Mutating a minibinder against a Flavobacterium RES domain protein

The binder covers a surface of this RES domain-containing protein from Flavobacterium that combines a short helix, nearby loops and part of a sheet, with basic side chains interspersed among hydrophobic ones. Every structure and binding effect described here is computed, and none is measured.

Target sequence: MITVYNIRLEKYAGTLEASGRANRWNRQDEFVLYGASHISLAALELLAGTSLKPLAGKYVVLEIAIDVTDFARVDPRKLPENWRHVDAYADLQKLGSRWYQSKIDLVLQVPSAVVPYEYNYLVDTKHPDFAMRCRILRQLPFDFDNRFVAKNENK

Starting binder, 64 residues: MEMTLEEFKEMVSNPYLFTNQALVDYAIDFIVEYLGLDEEGEKRLKKMSNEELKKFMREHGLMY

Structure prediction before any mutation:
């Protein structure tokens, strides 16, 4: 069993649905859930998408259990040198699509573009084993420390 | 809305925003409120690809 973390707006915390929106490792209409190996990694990935300016809002961390003993792996040493840049998305999506379309492994481990020595775990939400092996363990309220957020003293 | 239009346009100019579903959801919530869209308009935005959503935002003065 592995445990992974996904940060969402509170209104979307109730399900493990994937949007099918294209991302670094999946093409449009591939229904892939992304989970970070650590809550801190998930938080850094959120900050990376906002140019380090945390957005106001009510967030939760989904702590997700995945009942697997093994998973597919991307070898970081075989990736193109620019793999962390948006220009590499077509190459990375090819790798992820191959994994997704095969329906062999429920999970694909990939390096994080934000912290490349840590991992994100892709979960194929259309894999036959998804409903049986994946569940939300906890929903944890999440706020950035106030040192990341400058606020006016006036309420 | 806690965010101004200019702050929103700056936010969506980050190419990595679209790699995080929480941020895409935030952006869709802003668009729905700013344009006064109903539930069907929101559902339509949620079904758009990233390129369709960017095109929509540009057409409505929400993105460069």
């Amino acid at each position: 069993m592995i445990t992974v973390y996904n940060i969402r707006l509170e209104k979307y915390a109730g399900t493990l649905e994937a949007s099918g929106r294209a991302n670094r490792w999946n093409r449009q209409d591939e229904f892939v859930l992304y989970g970070a190996s650590h809550i801190s990694l998930a938080a850094l990935e959120l900050l990376a998408g906002t140019s380090l300016k945390p957005l106001a809002g009510k967030y939760v961390v989904l702590e997700i259990a995945i009942d697997v003993t093994d998973f597919a792996r991307v070898d970081p040493r075989k990736l193109p040198e620019n793999w962390r840049h948006v220009d590499a998305y077509a190459d990375l999506q090819k790798l992820g699509s191959r994994w997704y379309q095969s329906k062999i492994d429920l999970v694909l481990q990939v390096p994080s573009a934000v912290v490349p020595y840590e991992y994100n775990y892709l979960v194929d939400t259309k894999h036959p084993d998804f409903a049986m092996r994946c569940r939300i363990l906890r929903q944890l309220p999440f706020d950035f420390d106030n040192r990341f957020v400058a606020k006016n003293e006036n309420k | 809305m806690e965010m101004t239009l200019e702050e929103f346009k700056e936010m969506v100019s980050n190419p990595y925003l679209f790699t995080n579903q929480a941020l895409v959801d935030y952006a869709i919530d802003f668009i729905v409120e700013y344009l006064g869209l109903d539930e069907e308009g929101e559902k339509r935005l949620k079904k758009m690809s990233n390129e369709e959503l960017k095109k929509f935002m540009r057409e409505h003065g929400l993105m460069y």

At the outset, the binder's third helix lies across target residues L9, Y12, R21, L46 and L55, while its second helix reaches V86 and Y89. Each round mutates the current lead, initially this starting design, and is compared with it. All mutations are in the binder.

Round 1. N20I+D25L. Binder loop residue N20 only grazes the target's E45 and L46, and D25, in helix 3, rests on target Y12. The predicted effect is negative, and both mutations are dropped. I20 packs against target L46 and L25 still meets Y12, so no lost contact explains the result.

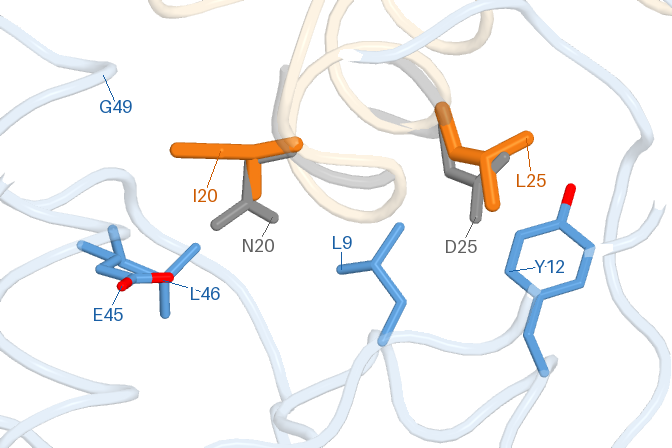
N20I+D25L near target Y12, E45 and L46, with old side chains in gray, new ones in orange and target residues in blue. Only one of the repeated predictions is pictured each time, with dashes for its possible hydrogen bonds; the text goes by what most predictions agree on, which may be fewer bonds.

Round 2. T19P+L23A. In helix 2, binder T19 leans on target Y89 and hydrogen-bonds through its backbone to target N23. Binder L23, in helix 3, nestles among the target's L46, G49, T50 and L55. The pair is predicted to be harmful and is discarded. P19 preserves the threonine's contacts, but A23 scarcely reaches the leucine's partners. An underfilled hydrophobic patch is the likely cost, although proline may contribute.

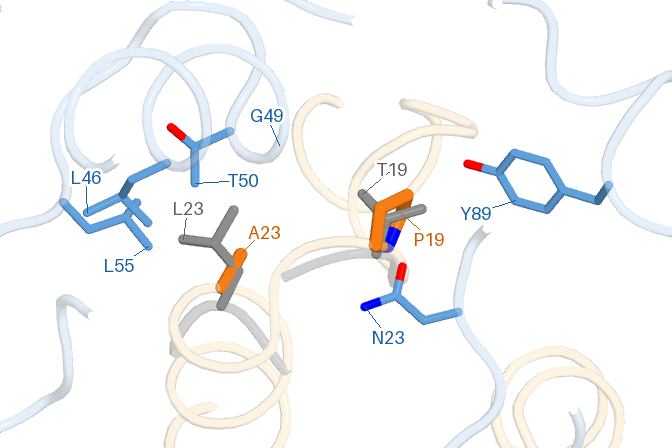
T19P+L23A with target N23, L46, T50, L55 and Y89.

Round 3. T19E+K46R. Binder T19 again starts beside target N23 and Y89, while K46, in helix 4, contacts target Y12 and makes a backbone hydrogen bond to R21. This combination is predicted to boost binding and becomes the current lead. E19 adds a salt bridge to target R24 and a hydrogen bond to Y89, and R46 holds Y12 but loses the R21 bond. A long acidic side chain reaching both arginine and tyrosine plausibly accounts for the gain, though it is not tested alone.

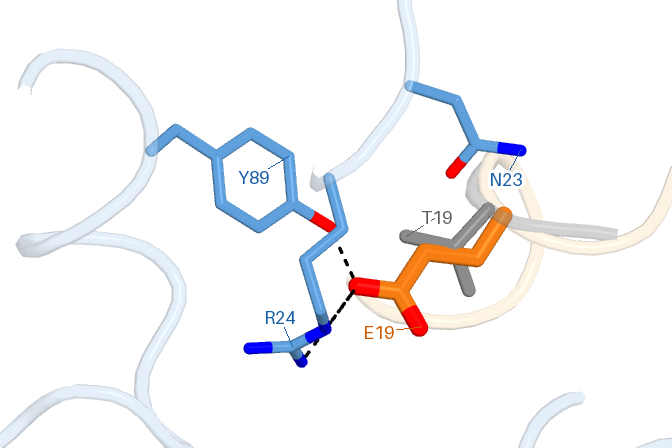
T19E with target N23, R24 and Y89.

Round 4. L17A+N20L+D29M. Binder L17, in helix 2, skims target G49, and N20 now rests on target L46. D29, in helix 3, forms a salt bridge with target K11 and a hydrogen bond with Y12. The set is predicted to be harmless but no improvement, so the current lead stays. A17 remains peripheral, L20 packs against the target's E45 and L46, and M29 keeps only packing with Y12. Either D29's polar contacts matter little or gains elsewhere offset their loss.

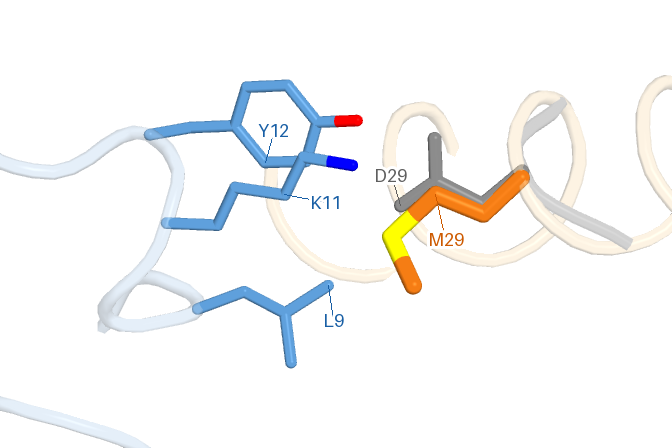
D29M with target L9, K11 and Y12.

Round 5. N14D+L17F+L45Y. Binder loop residue N14 hydrogen-bonds to target S51 and to the backbone of A48 and G49. Binder L17 and L45, the latter in helix 4, just brush target G49 and R21, respectively. The variant ranks far lower and is set aside. D14 bonds only to S51, F17 stays marginal, and Y45 gains a backbone bond to R21. Binder E19 also loses target Y89. Aspartate cannot donate hydrogen bonds to backbone carbonyls as asparagine can, which may explain much of the decline.

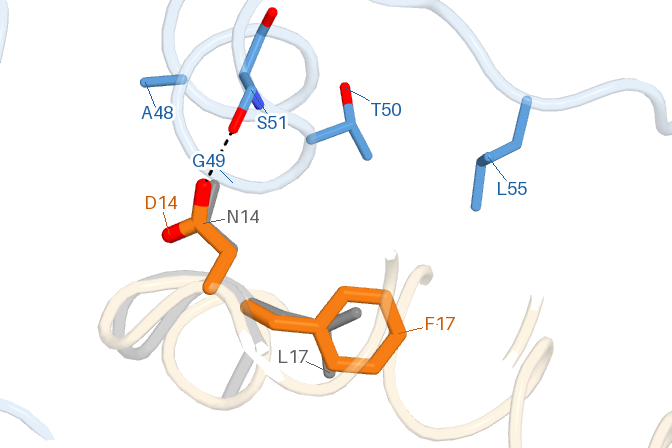
N14D+L17F with target A48, G49, S51 and L55.

Round 6. M11F+N20Y. Binder M11, in helix 1, touches target L55, and N20 touches target L46. The predicted effect is positive, and both mutations carry forward. F11 settles on the target's T50 and P54, while Y20 lies across E45, L46 and G49 and hydrogen-bonds to the E45 backbone. The binder's N-terminus gains contact with target K53, though some L55 packing is lost. The rings probably cover this surface more fully, with tyrosine supplying a hydroxyl that isoleucine and leucine lack. Their separate contributions are unknown.

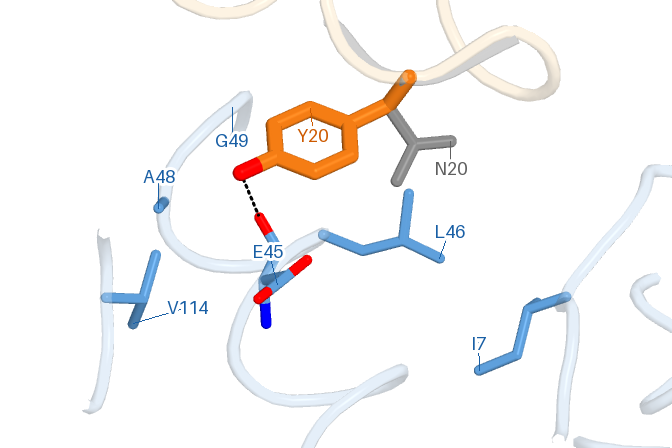
N20Y with target E45, L46, A48 and G49.

Round 7. E2R+Y26F. Near the binder's N-terminus, E2 bonds through its backbone to target K53. Y26, in helix 3, packs against target L9 and P54. The ranking is essentially unchanged, and neither mutation is kept. R2 retains the backbone bond, which needs no particular side chain, and F26 retains P54 but not L9. The tyrosine hydroxyl appears dispensable here.

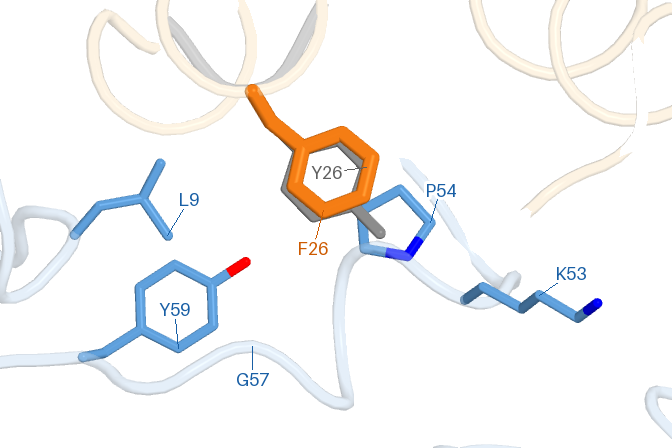
Y26F with target L9, P54 and Y59.

Round 8. E7Q+E19V+Y26F. Binder E7, in helix 1, pairs with target K53, E19 engages target R24 and Y89, and Y26 meets target L9 and P54. These mutations are predicted to diminish binding sharply and are dropped. Q7 has no stable partner, V19 keeps its packing but loses the salt bridge and the Y89 hydrogen bond, and F26 makes only glancing contact. Since Y26F was tolerated in round 7, removing the acids is the likelier cause.

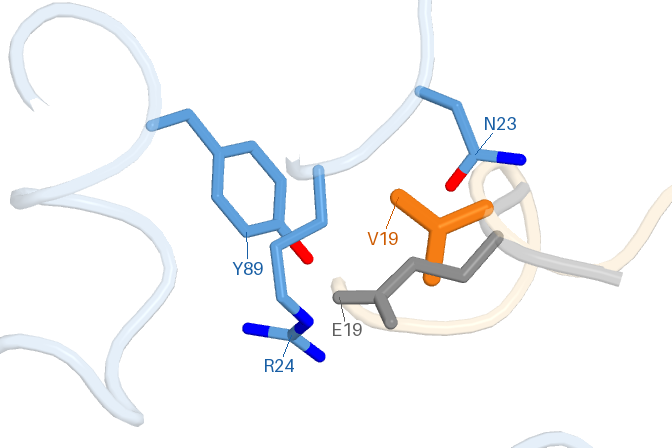
E19V with target N23, R24 and Y89.

Round 9. F18I+L45F. Both binder residues sit at the fringe, F18 in helix 2 near target A22 and N23, and L45 near target R21. The design ranks lower, leaving the current lead in place. I18 picks up target Y89, and F45 remains barely involved. The contacts do not explain the drop, which might arise within the binder's own fold.

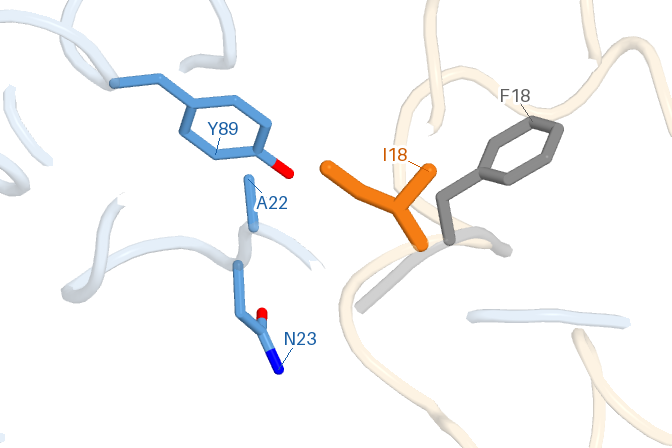
F18I with target A22, N23 and Y89.

Round 10. Y16I+V24Q+D29L. Binder Y16, in helix 2, rests on target V86, and V24, in helix 3, on target R21. D29 bonds to the target's K11 and Y12. The predicted effect is strongly negative, and nothing is retained. I16 contacts target G49 instead of V86, Q24 trades packing for a hydrogen bond to R21, and L29 merely packs against its former partners. Binder N14 also loses its bond to target A48. Because D29 lost its polar contacts without evident harm in round 4, suspicion falls more on positions 16 and 24.

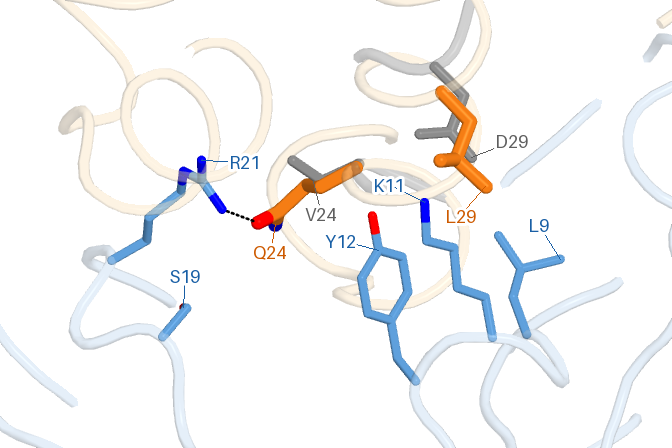
V24Q+D29L with target K11, Y12 and R21.

Round 11. E7D+Y26E+E42K. Binder E7 forms a salt bridge with target K53, Y26 lies on target L9 and P54, and E42, in helix 4, hardly reaches target Y12. The combination is predicted to be helpful and becomes the current lead. D7 keeps the K53 bridge, and binder E10 joins it. E26 packs against the target's L55 and A56 and hydrogen-bonds to Y59 and the backbone of A56 and G57. These new polar contacts probably drive the gain. K42 sits near the like-charged target K11, so it may simply be tolerated.

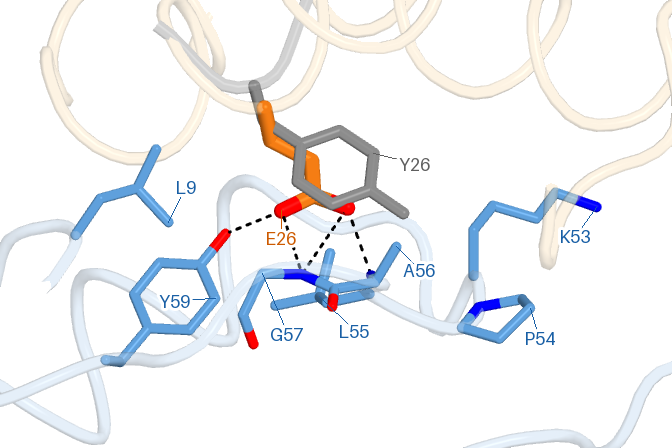
Y26E with target L55, A56, G57 and Y59.

Round 12. Y20W+Q21S+D25E. Binder Y20 covers target E45, L46 and G49. Q21, in helix 3, hydrogen-bonds to target S19 and R21, and D25 touches target L9 and Y12. Together the mutations are predicted to be very harmful, and they are discarded. W20 keeps E45 and L46 but loses G49, S21 has no lasting contact, and E25 packs much as aspartate did. Serine is probably too short for glutamine's partners, and tryptophan may fit poorly.

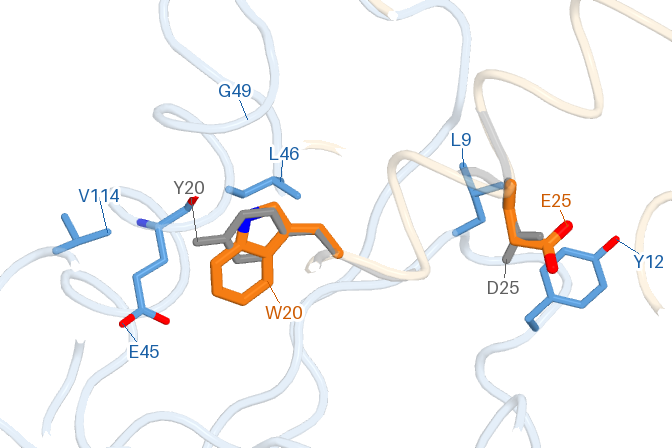
Y20W+D25E with target L9, Y12, E45, L46 and G49.

Round 13. Y20W+E26D. Binder Y20 lies along the target's E45–G49 stretch, and E26 engages its L55–G57 loop and Y59. This pair ranks much lower and is not adopted. W20 again loses G49, while D26 keeps the hydrogen bonds but gives up packing on L55 and A56. The repeated large decline casts doubt on tryptophan, although the shorter acid may share responsibility.

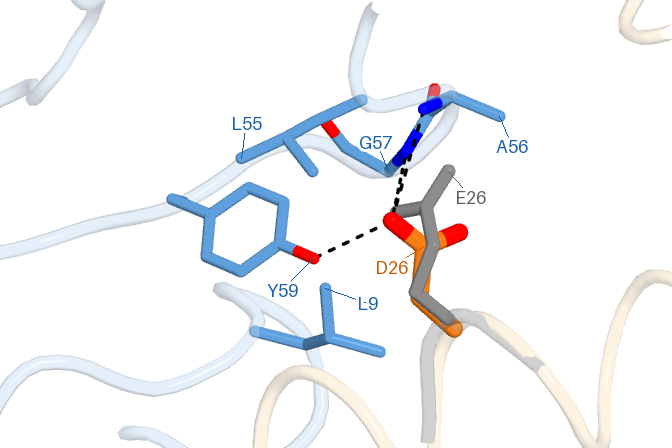
E26D with target L55, A56, G57 and Y59.

Round 14. E10D+E26I. Binder E10, in helix 1, pairs with target K53, and E26 bonds to target A56, G57 and Y59. Predicted binding diminishes, so the current lead stands. D10 lets go of K53, as do binder M3 and D7. I26 packs against the target's L9, L55 and Y59 without hydrogen bonds. The added hydrophobic contact apparently cannot offset the polar losses at the two sites.

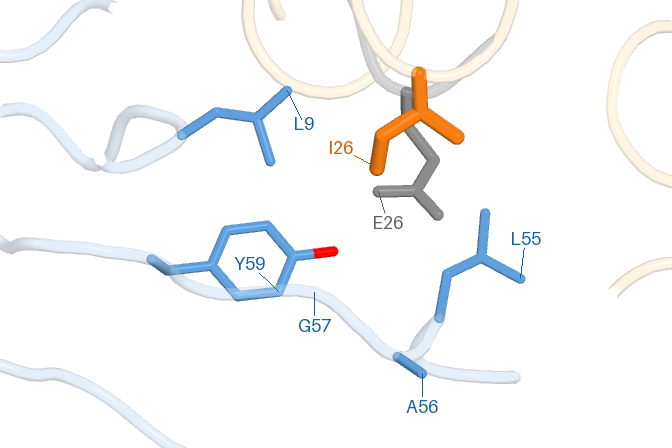
E26I with target L9, L55, A56, G57 and Y59.

Round 15. E19V+Q21L+L53I. Binder E19 bonds to target R24 and Y89, Q21 bonds to target S19 and R21, and L53, in helix 5, grazes R21. The variant ranks far below the current lead and is dropped. Its placement on the target is too uncertain to assign contacts. Removing neighboring polar anchors is a plausible cause, consistent with rounds 8 and 12.

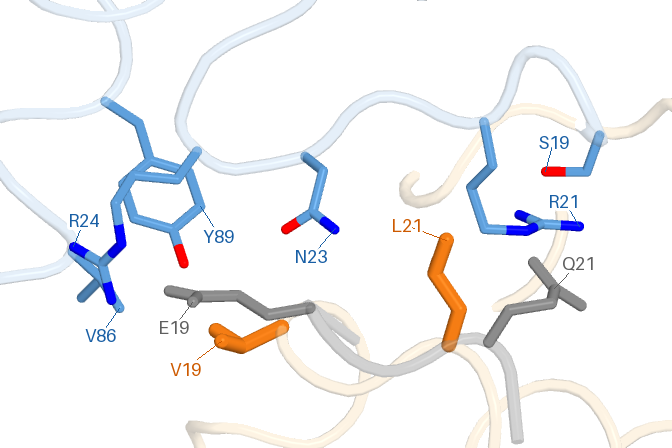
E19V+Q21L with target S19, R21, R24 and Y89.

Round 16. E2K+E26Y. Binder E2 now rests on target P54 and A56, and E26 bonds to target A56, G57 and Y59. The predicted effect is negative, and neither mutation is kept. K2 finds no consistent partner, and Y26 packs against target L9 and L55 without glutamate's hydrogen bonds. Binder M3 and D7 again lose target K53. This fits a preference for glutamate at 26, though E2K may also contribute.

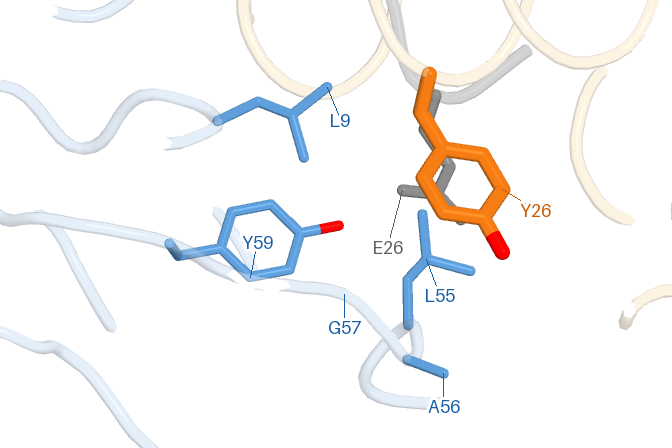
E26Y with target L9, L55, A56, G57 and Y59.

The best design overall comes from round 11 and carries E7D+M11F+T19E+N20Y+Y26E+E42K+K46R. It ranks far higher than the start, and its interface is predicted with confidence.

Final binder: MEMTLEDFKEFVSNPYLFEYQALVDEAIDFIVEYLGLDEEGKKRLRKMSNEELKKFMREHGLMY

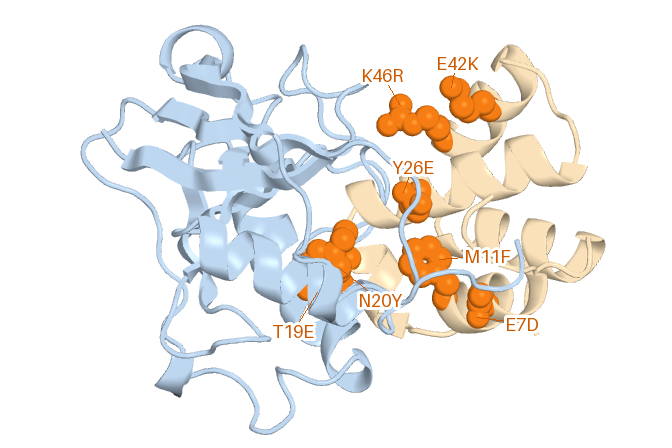
The final complex, with the target pale blue, the binder pale orange and side chains that differ from the start as orange spheres.

The predictions favor a hydrophobic center surrounded by well-placed polar groups, with the caveat that every mutation was tested in combination. At the center, binder F11, Y20 and L23 cover the target's E45–L55 stretch, with Y20 adding a backbone hydrogen bond. Nearby, binder Y16 packs on target V86 and V24 on target R21.

Around this center, the predictions favor glutamate at binder position 19 for target R24 and Y89, glutamate at 26 for the L55–G57 loop and Y59, and D7 with E10 for target K53. Neutral amides suit binder position 14, facing the backbone of target A48 and G49, and position 21, facing target S19 and R21.

The predictions disfavor combinations that shrink binder L23, put tryptophan at 20 or an acid at 14, shorten E10, Q21 or E26, or replace the polar anchors at 19, 21 and 26 with hydrophobic residues. Extra packing alone is no assurance of better predicted binding: this surface appears to need side chains with both the reach and the bonding chemistry to match their partners.